Student: The target is the ATP-dependent Clp protease adapter protein ClpS: MHAHSQTRLTFNQDPPHEQEDGASGLAVEEAKPILQAPPMYKVVLFNDDYTPMDFVVEVLETFFSLNRELATKIMLTVHTEGRAVCGLFTRDIAETKATQVNQYARESQHPLLCEIEKDG

The starting nanobody, numbered sequentially along its chain, is: EVQLVESGGGLVQPGRSLTLSCAASGFDVRYSLIGWYRQAPGKQRELVAAIILDYIEYADSVKGRFTISRDNAKNSIYLQMNSLRPEDTALYYCARPLYLRGPGNPDVWGQGTQVTVSS

The predicted pose of the binder on its target:
Amino acid sequence: MHAHSQTRLTFNQDPPHEQEDGASGLAVEEAKPILQAPPMYKVVLFNDDYTPMDFVVEVLETFFSLNRELATKIMLTVHTEGRAVCGLFTRDIAETKATQVNQYARESQHPLLCEIEKDG
Amino acid sequence: EVQLVESGGGLVQPGRSLTLSCAASGFDVRYSLIGWYRQAPGKQRELVAAIILDYIEYADSVKGRFTISRDNAKNSIYLQMNSLRPEDTALYYCARPLYLRGPGNPDVWGQGTQVTVSS
Repeated sequence: MHAHSQTRLTFNQDPPHEQEDGASGLAVEEAKPILQAPPMYKVVLFNDDYTPMDFVVEVLETFFSLNRELATKIMLTVHTEGRAVCGLFTRDIAETKATQVNQYARESQHPLLCEIEKDG
Repeated sequence: EVQLVESGGGLVQPGRSLTLSCAASGFDVRYSLIGWYRQAPGKQRELVAAIILDYIEYADSVKGRFTISRDNAKNSIYLQMNSLRPEDTALYYCARPLYLRGPGNPDVWGQGTQVTVSS
């Protein structure tokens, strides 16, 4: 399954014009509507050698509203698997989350990296 | 101040059992990855077992013989060592890794407790 946020694109600028402007040479293709769910994005944390485990838990609690047990489990997944998904959001929200996490990590002098990935 | 204090080591015969204890202070053992490490003479320190929440991990060499456990009320972790072998002879440490990748550099080590398995 692929998601594509596209509406029909064309405009018939020909005034009367199949009647007026030699219209037989100009065609406006009417695009069919595409009804799709908006594409979703994973927000992902990545392992590194210098970010404290407790900081990762704090980030997950603060920016993803996770309770301590679930935040700890996701931190453990980053530790054991090299990466973990923190949540699934629409693109704008996922970008905002990743930006907030990265900014907070840098302000706290940690190299923690958060990125988004299209789901699917 | 974060502290870890090991106890329970000793001299035992092969095939016997021993329980190590690690008392922690300055942090909550429920939410920290805490492990037992050991260092035999002339070898690098190696992870033996680790615990956090309901996650438990063992080195292959001790699976089925050693059991790690945690007592939240006493803020302590334990290592039950069964079917001991001479190659289990080592200085055993309790430690807490600080950083996200790799438990290789815990931030606190005790003095260790010696386990010697010999006839």

Tutor: All structures and outcomes here are computed predictions, untested by experiment.

Student: Does P97S in the binder's CDR3 push affinity up or down?

Tutor: Up, and by a lot, the prediction says. Either residue only grazes target M53. Elsewhere, binder R96 gains a salt bridge to target D54 and binder L100 reaches target D48, while binder R101 loses its bonds to target D48 and D49. Removing the rigid proline may let the loop settle differently. This mutant becomes the working design.

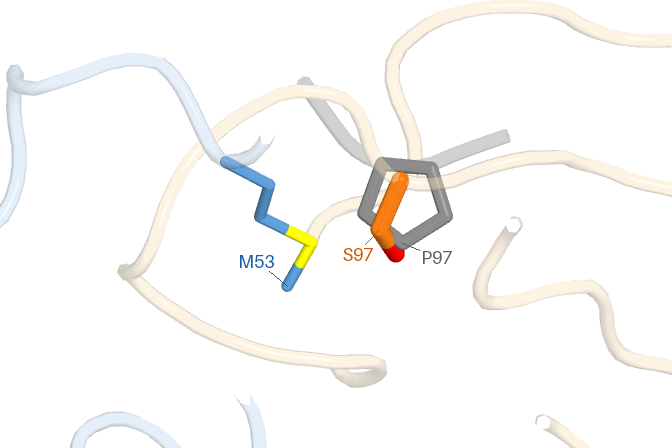
P97S beside target M53, with the old side chain gray, the new one orange and target residues blue. Each close-up shows one of several predicted models, with close polar atoms joined by dashes; the discussion ignores those that don't recur across predictions.

Student: Should a mutant with L33F and R101K keep, gain or lose binding?

Tutor: It is predicted to lose binding. In CDR1, F33 keeps leucine's contact with target M53 and adds H79. In CDR3, K101 adds a salt bridge to target D49 and a backbone hydrogen bond to H79. Losses elsewhere, including binder R96's salt bridge, may outweigh these gains. Neither change can be blamed alone, and both are dropped.

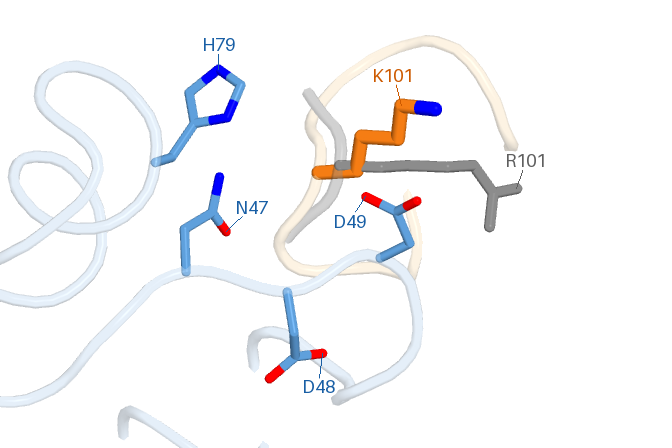
R101K with target N47, D48, D49 and H79.

Student: Is binding increased, decreased or unchanged by L33G?

Tutor: Sharply decreased, as modelled. Leucine rests against target M53, and with glycine the binder cannot be placed reliably. Losing that hydrophobic contact or loosening the backbone could be responsible. L33 stays.

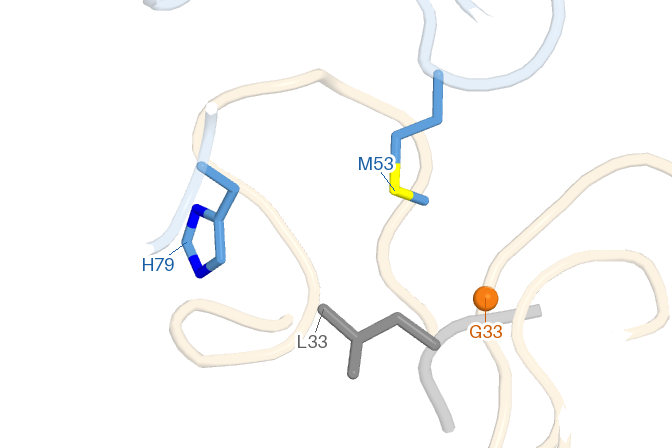
L33G with target M53 and H79.

Student: What happens to affinity with D54R in the binder's CDR2?

Tutor: Predicted affinity falls. Aspartate sits near the like-charged target E69, and arginine makes a salt bridge there instead. Binder Y55 and S97 also gain packing, though L100 loses touch with target D48. These mostly attractive contacts don't explain the decline. The working design keeps aspartate.

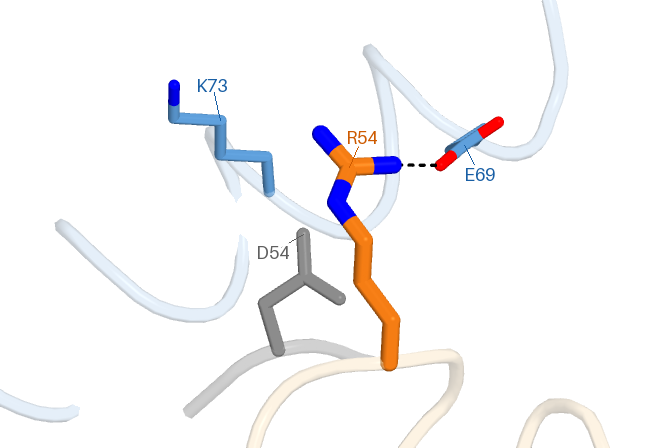
D54R with target E69 and K73.

Student: Which way does Y99G move affinity?

Tutor: Down, steeply, in the prediction. This CDR3 tyrosine lies against Y50 and P52 in a target loop. Glycine has no side chain to cover those rings, which may be why no dependable binding arrangement emerges. Y99 stays.

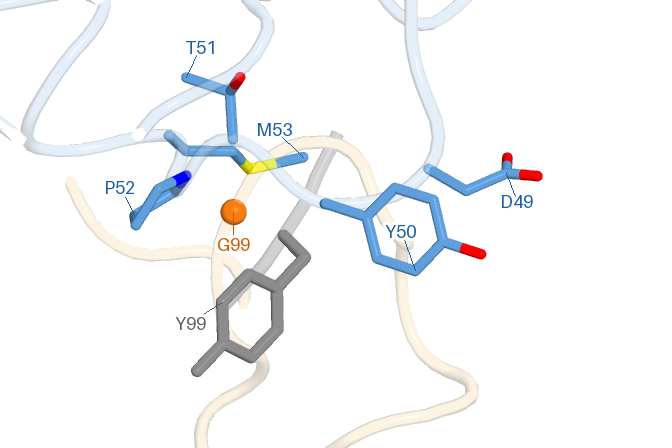
Y99G with the target stretch from D49 to M53.

Student: Would L100Y with P103L keep, gain or lose binding?

Tutor: It is expected to keep it. In CDR3, L100 nestles among target N47, D48, V56, M75 and V78, with backbone hydrogen bonds to T51 and H79. Tyrosine lies instead on target M53, L76, H79 and T80, while L103 gives up proline's contact with H79. Gains and losses may cancel, and neither change is carried forward.

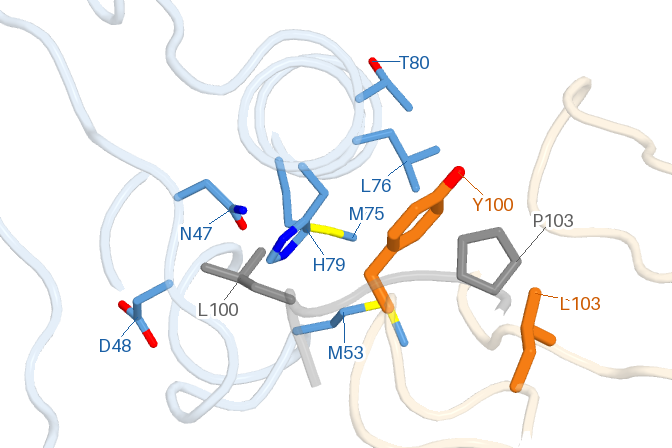
L100Y and P103L with target N47, D48, M53, M75, L76, H79 and T80.

Student: How would you classify the effect of R101S on binding?

Tutor: Greatly decreased, by prediction. Serine still touches target D49 and adds backbone hydrogen bonds to D48 and H79. However, the binder loses R96's salt bridge, L100's contact with target D48 and P103's with target H79. The cost seems spread across CDR3, and R101 stays.

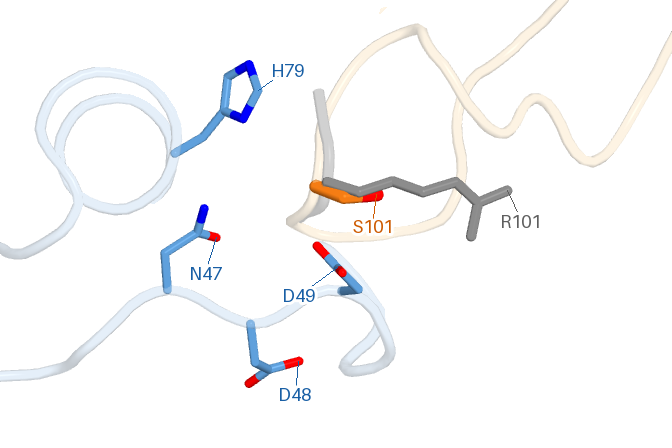
R101S with target N47, D48, D49 and H79.

Student: Does L53V in the binder send affinity up or down?

Tutor: Down, as computed. This CDR2 leucine spans E69, T72 and K73 on a target helix. The shorter valine misses K73, and although binder D54 now forms a salt bridge with that lysine, it apparently doesn't compensate. Leucine is retained.

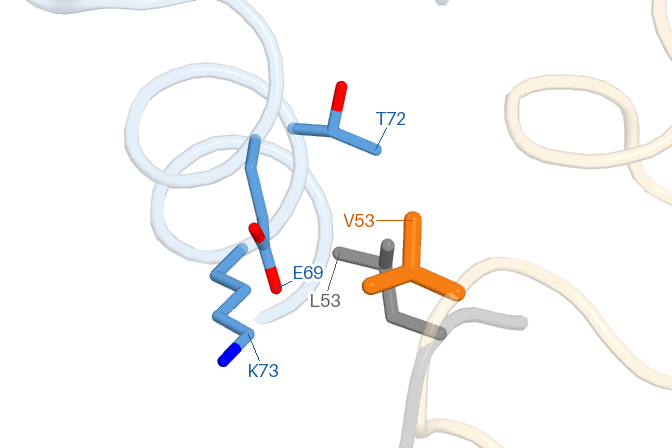
L53V with target E69, T72 and K73.

Student: Is the mutant with Y55Q and L98K expected to keep, gain or lose binding?

Tutor: It is expected to gain binding. In CDR2, Q55 only brushes target L76, where tyrosine packs. In CDR3, K98 preserves the backbone hydrogen bond with target M53 and adds packing against P52. Binder R101 shifts from target D49 to N47 and D48, while R96's salt bridge and P103's contact with target H79 disappear. The credit cannot be divided, and both changes enter the working design.

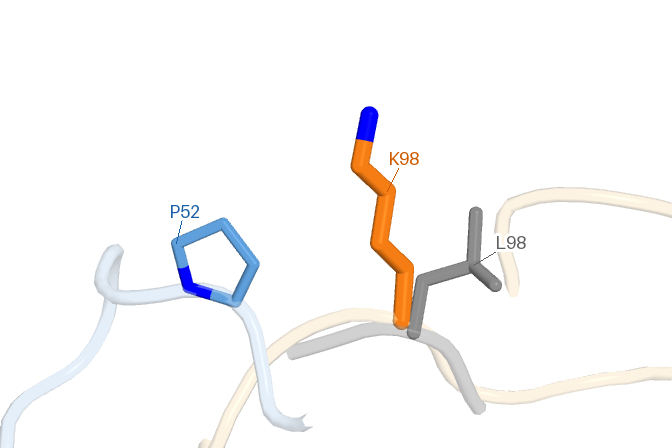
L98K with target P52.

Student: What does L100W do to affinity?

Tutor: Modelled affinity rises. Tryptophan leaves leucine's site around target V56, M75 and V78, giving up the backbone hydrogen bonds, and covers M53, L76, H79 and T80. Binder Y99 gains target T51 and binder P103 gains target Y50, though L33 and R101 lose contacts. The broad ring plausibly suits this largely nonpolar patch. Tyrosine reaches it too without a net gain, but in a different sequence background. W100 joins the working design.

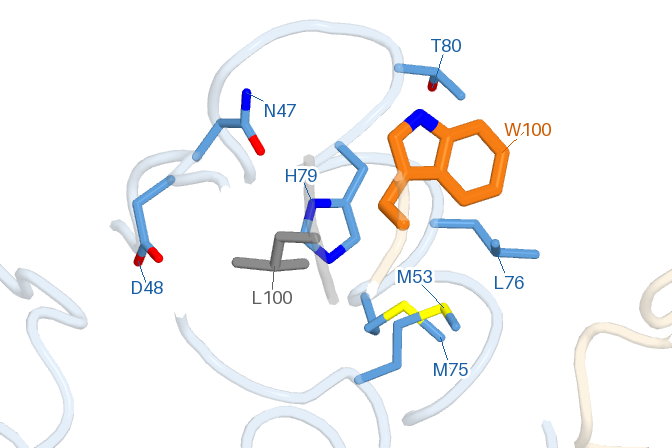
L100W with target N47, D48, M53, M75, L76, H79 and T80.

Student: Is affinity pushed up or down by P103Y?

Tutor: Down, according to the prediction. Proline now leans on target Y50, whereas tyrosine finds no lasting partner. That lost contact need not be the cause, since the bulky ring might also sit poorly in CDR3. P103 stays.

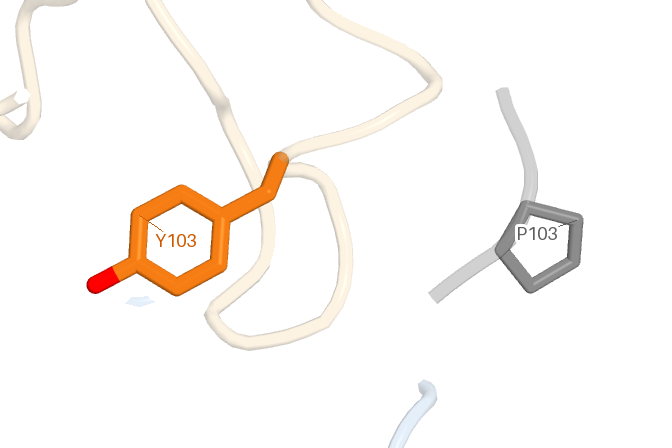
P103Y, with the old binder laid onto the new pose and no target residue close enough to draw.

Student: Should I34V keep, gain or lose binding?

Tutor: It is predicted to keep it. Neither residue at this CDR1 position makes a steady contact with the target, and trimming one carbon appears harmless. The working design retains I34.

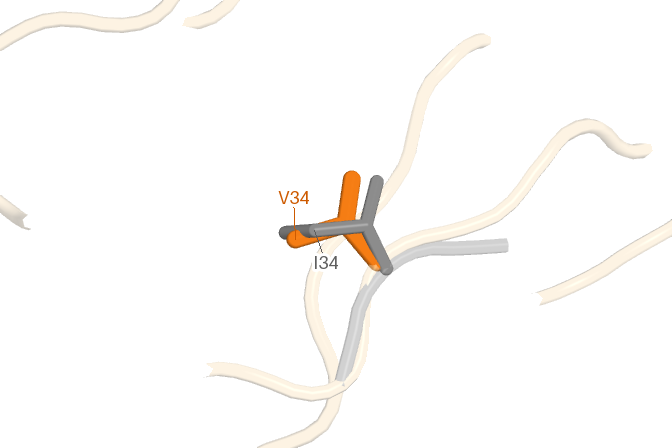
I34V, with no target residue close enough to draw.

Student: Does I52L leave binding increased, decreased or unchanged?

Tutor: Decreased, as modelled. In CDR2, isoleucine packs against target T72 and L76, while leucine merely skims those two, M53 and M75. The side chains are equal in size, so their branching probably decides the fit against the helix. I52 stays.

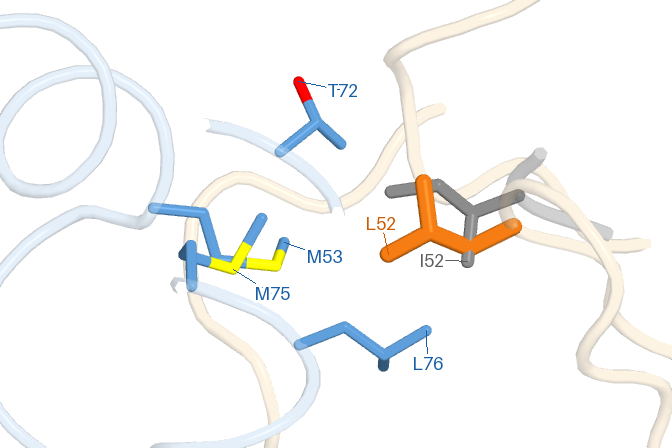
I52L with target M53, T72, M75 and L76.

Student: What happens to affinity if Y99G is made in the present working design?

Tutor: Predicted affinity falls a long way. Tyrosine covers target Y50, T51 and P52, but glycine hardly reaches even M53. The binder shifts, W100 loses target T80, and P103 loses target Y50. This suggests that the tyrosine helps position the whole loop, and it remains in place.

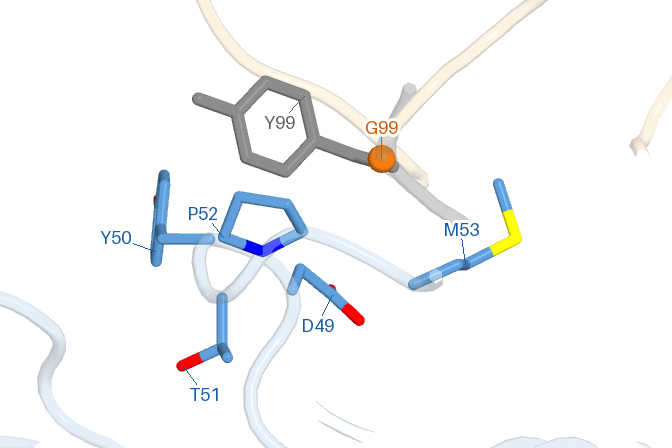
Y99G with target D49, Y50, T51, P52 and M53.

Student: Does W100F move affinity up or down?

Tutor: Neither direction, it seems from the prediction. Phenylalanine covers the same target M53, L76, H79 and T80, although binder I52 loses target T72. A smaller aromatic ring appears sufficient. The working design keeps W100.

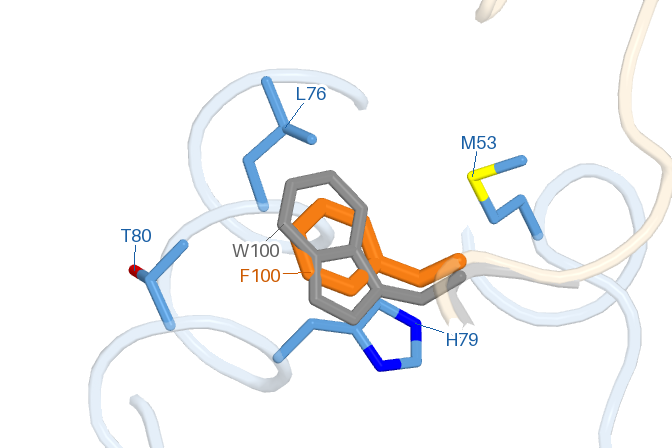
W100F with target M53, L76, H79 and T80.

Student: Would the P103H mutant keep, gain or lose binding?

Tutor: It is expected to keep it. Histidine, like tyrosine, loses proline's contact with target Y50, yet shows no clear penalty. That contact therefore looks dispensable, and the contacts don't explain why the two replacements differ. P103 is retained.

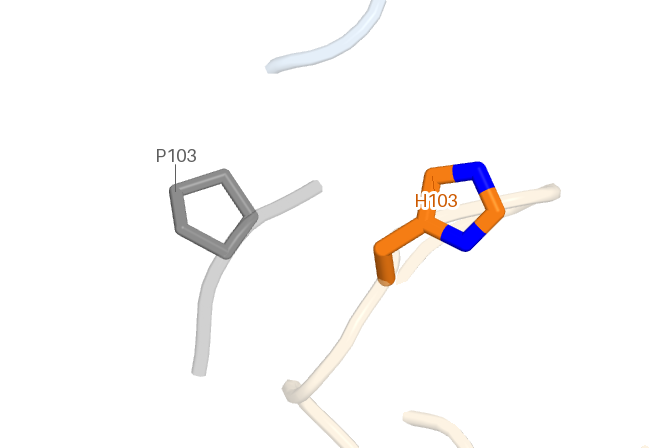
P103H, with the old binder laid onto the new pose and no target residue near enough to show.

Student: How would you classify binding after Y99I?

Tutor: Strongly decreased, by prediction. With isoleucine replacing the ring that covers target Y50, T51 and P52, the binder has no trustworthy placement. Hydrophobicity alone seems insufficient, and tyrosine's flat shape or reach may be what matters. Y99 stays.

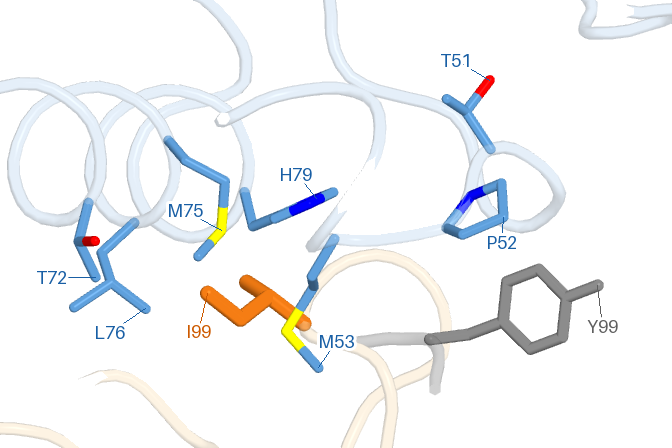
Y99I laid onto the earlier design's pose, with target residues including T51, P52 and M53.

Student: Which design ranks best overall?

Tutor: The one carrying Y55Q, P97S, L98K and L100W. It is predicted to bind far better than the start, with a confidently modelled interface: EVQLVESGGGLVQPGRSLTLSCAASGFDVRYSLIGWYRQAPGKQRELVAAIILDQIEYADSVKGRFTISRDNAKNSIYLQMNSLRPEDTALYYCARSKYWRGPGNPDVWGQGTQVTVSS

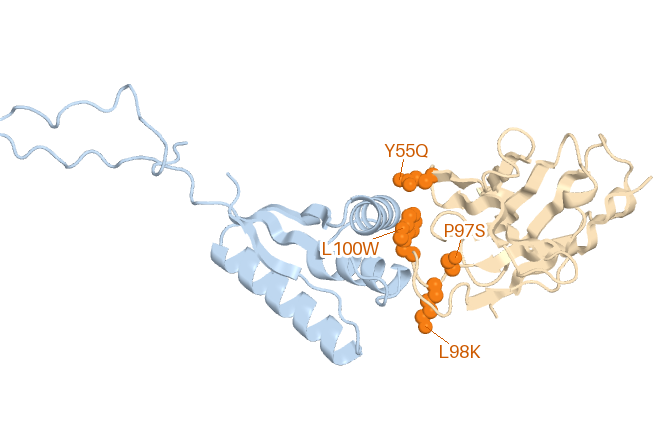
The final complex, with the target pale blue, the binder pale orange and side chains that differ from the start as orange spheres.

Student: What does this target want from a binder?

Tutor: The predictions favor two aromatic residues in CDR3: tyrosine at 99 against target Y50, T51 and P52, and tryptophan or phenylalanine at 100 across target M53, L76, H79 and T80. Nearby, they strongly prefer serine to proline at 97. They also favor K98, whose backbone bonds to target M53, though it is assessed only together with Q55.

Hydrophobic packing supplies much of the rest. Binder L33 meets target M53, while along the target helix binder I52 meets T72 and L76, binder L53 meets T72 and K73, and binder Y31, never varied, meets R68 and E69.

The predictions argue most strongly against glycine at binder 33 or 99, isoleucine at 99 and serine at 101. They also disfavor I52L, L53V, D54R, P103Y and the pairing of L33F with R101K. An added salt bridge is no guarantee of better predicted binding here, so preserve the aromatic and aliphatic packing first.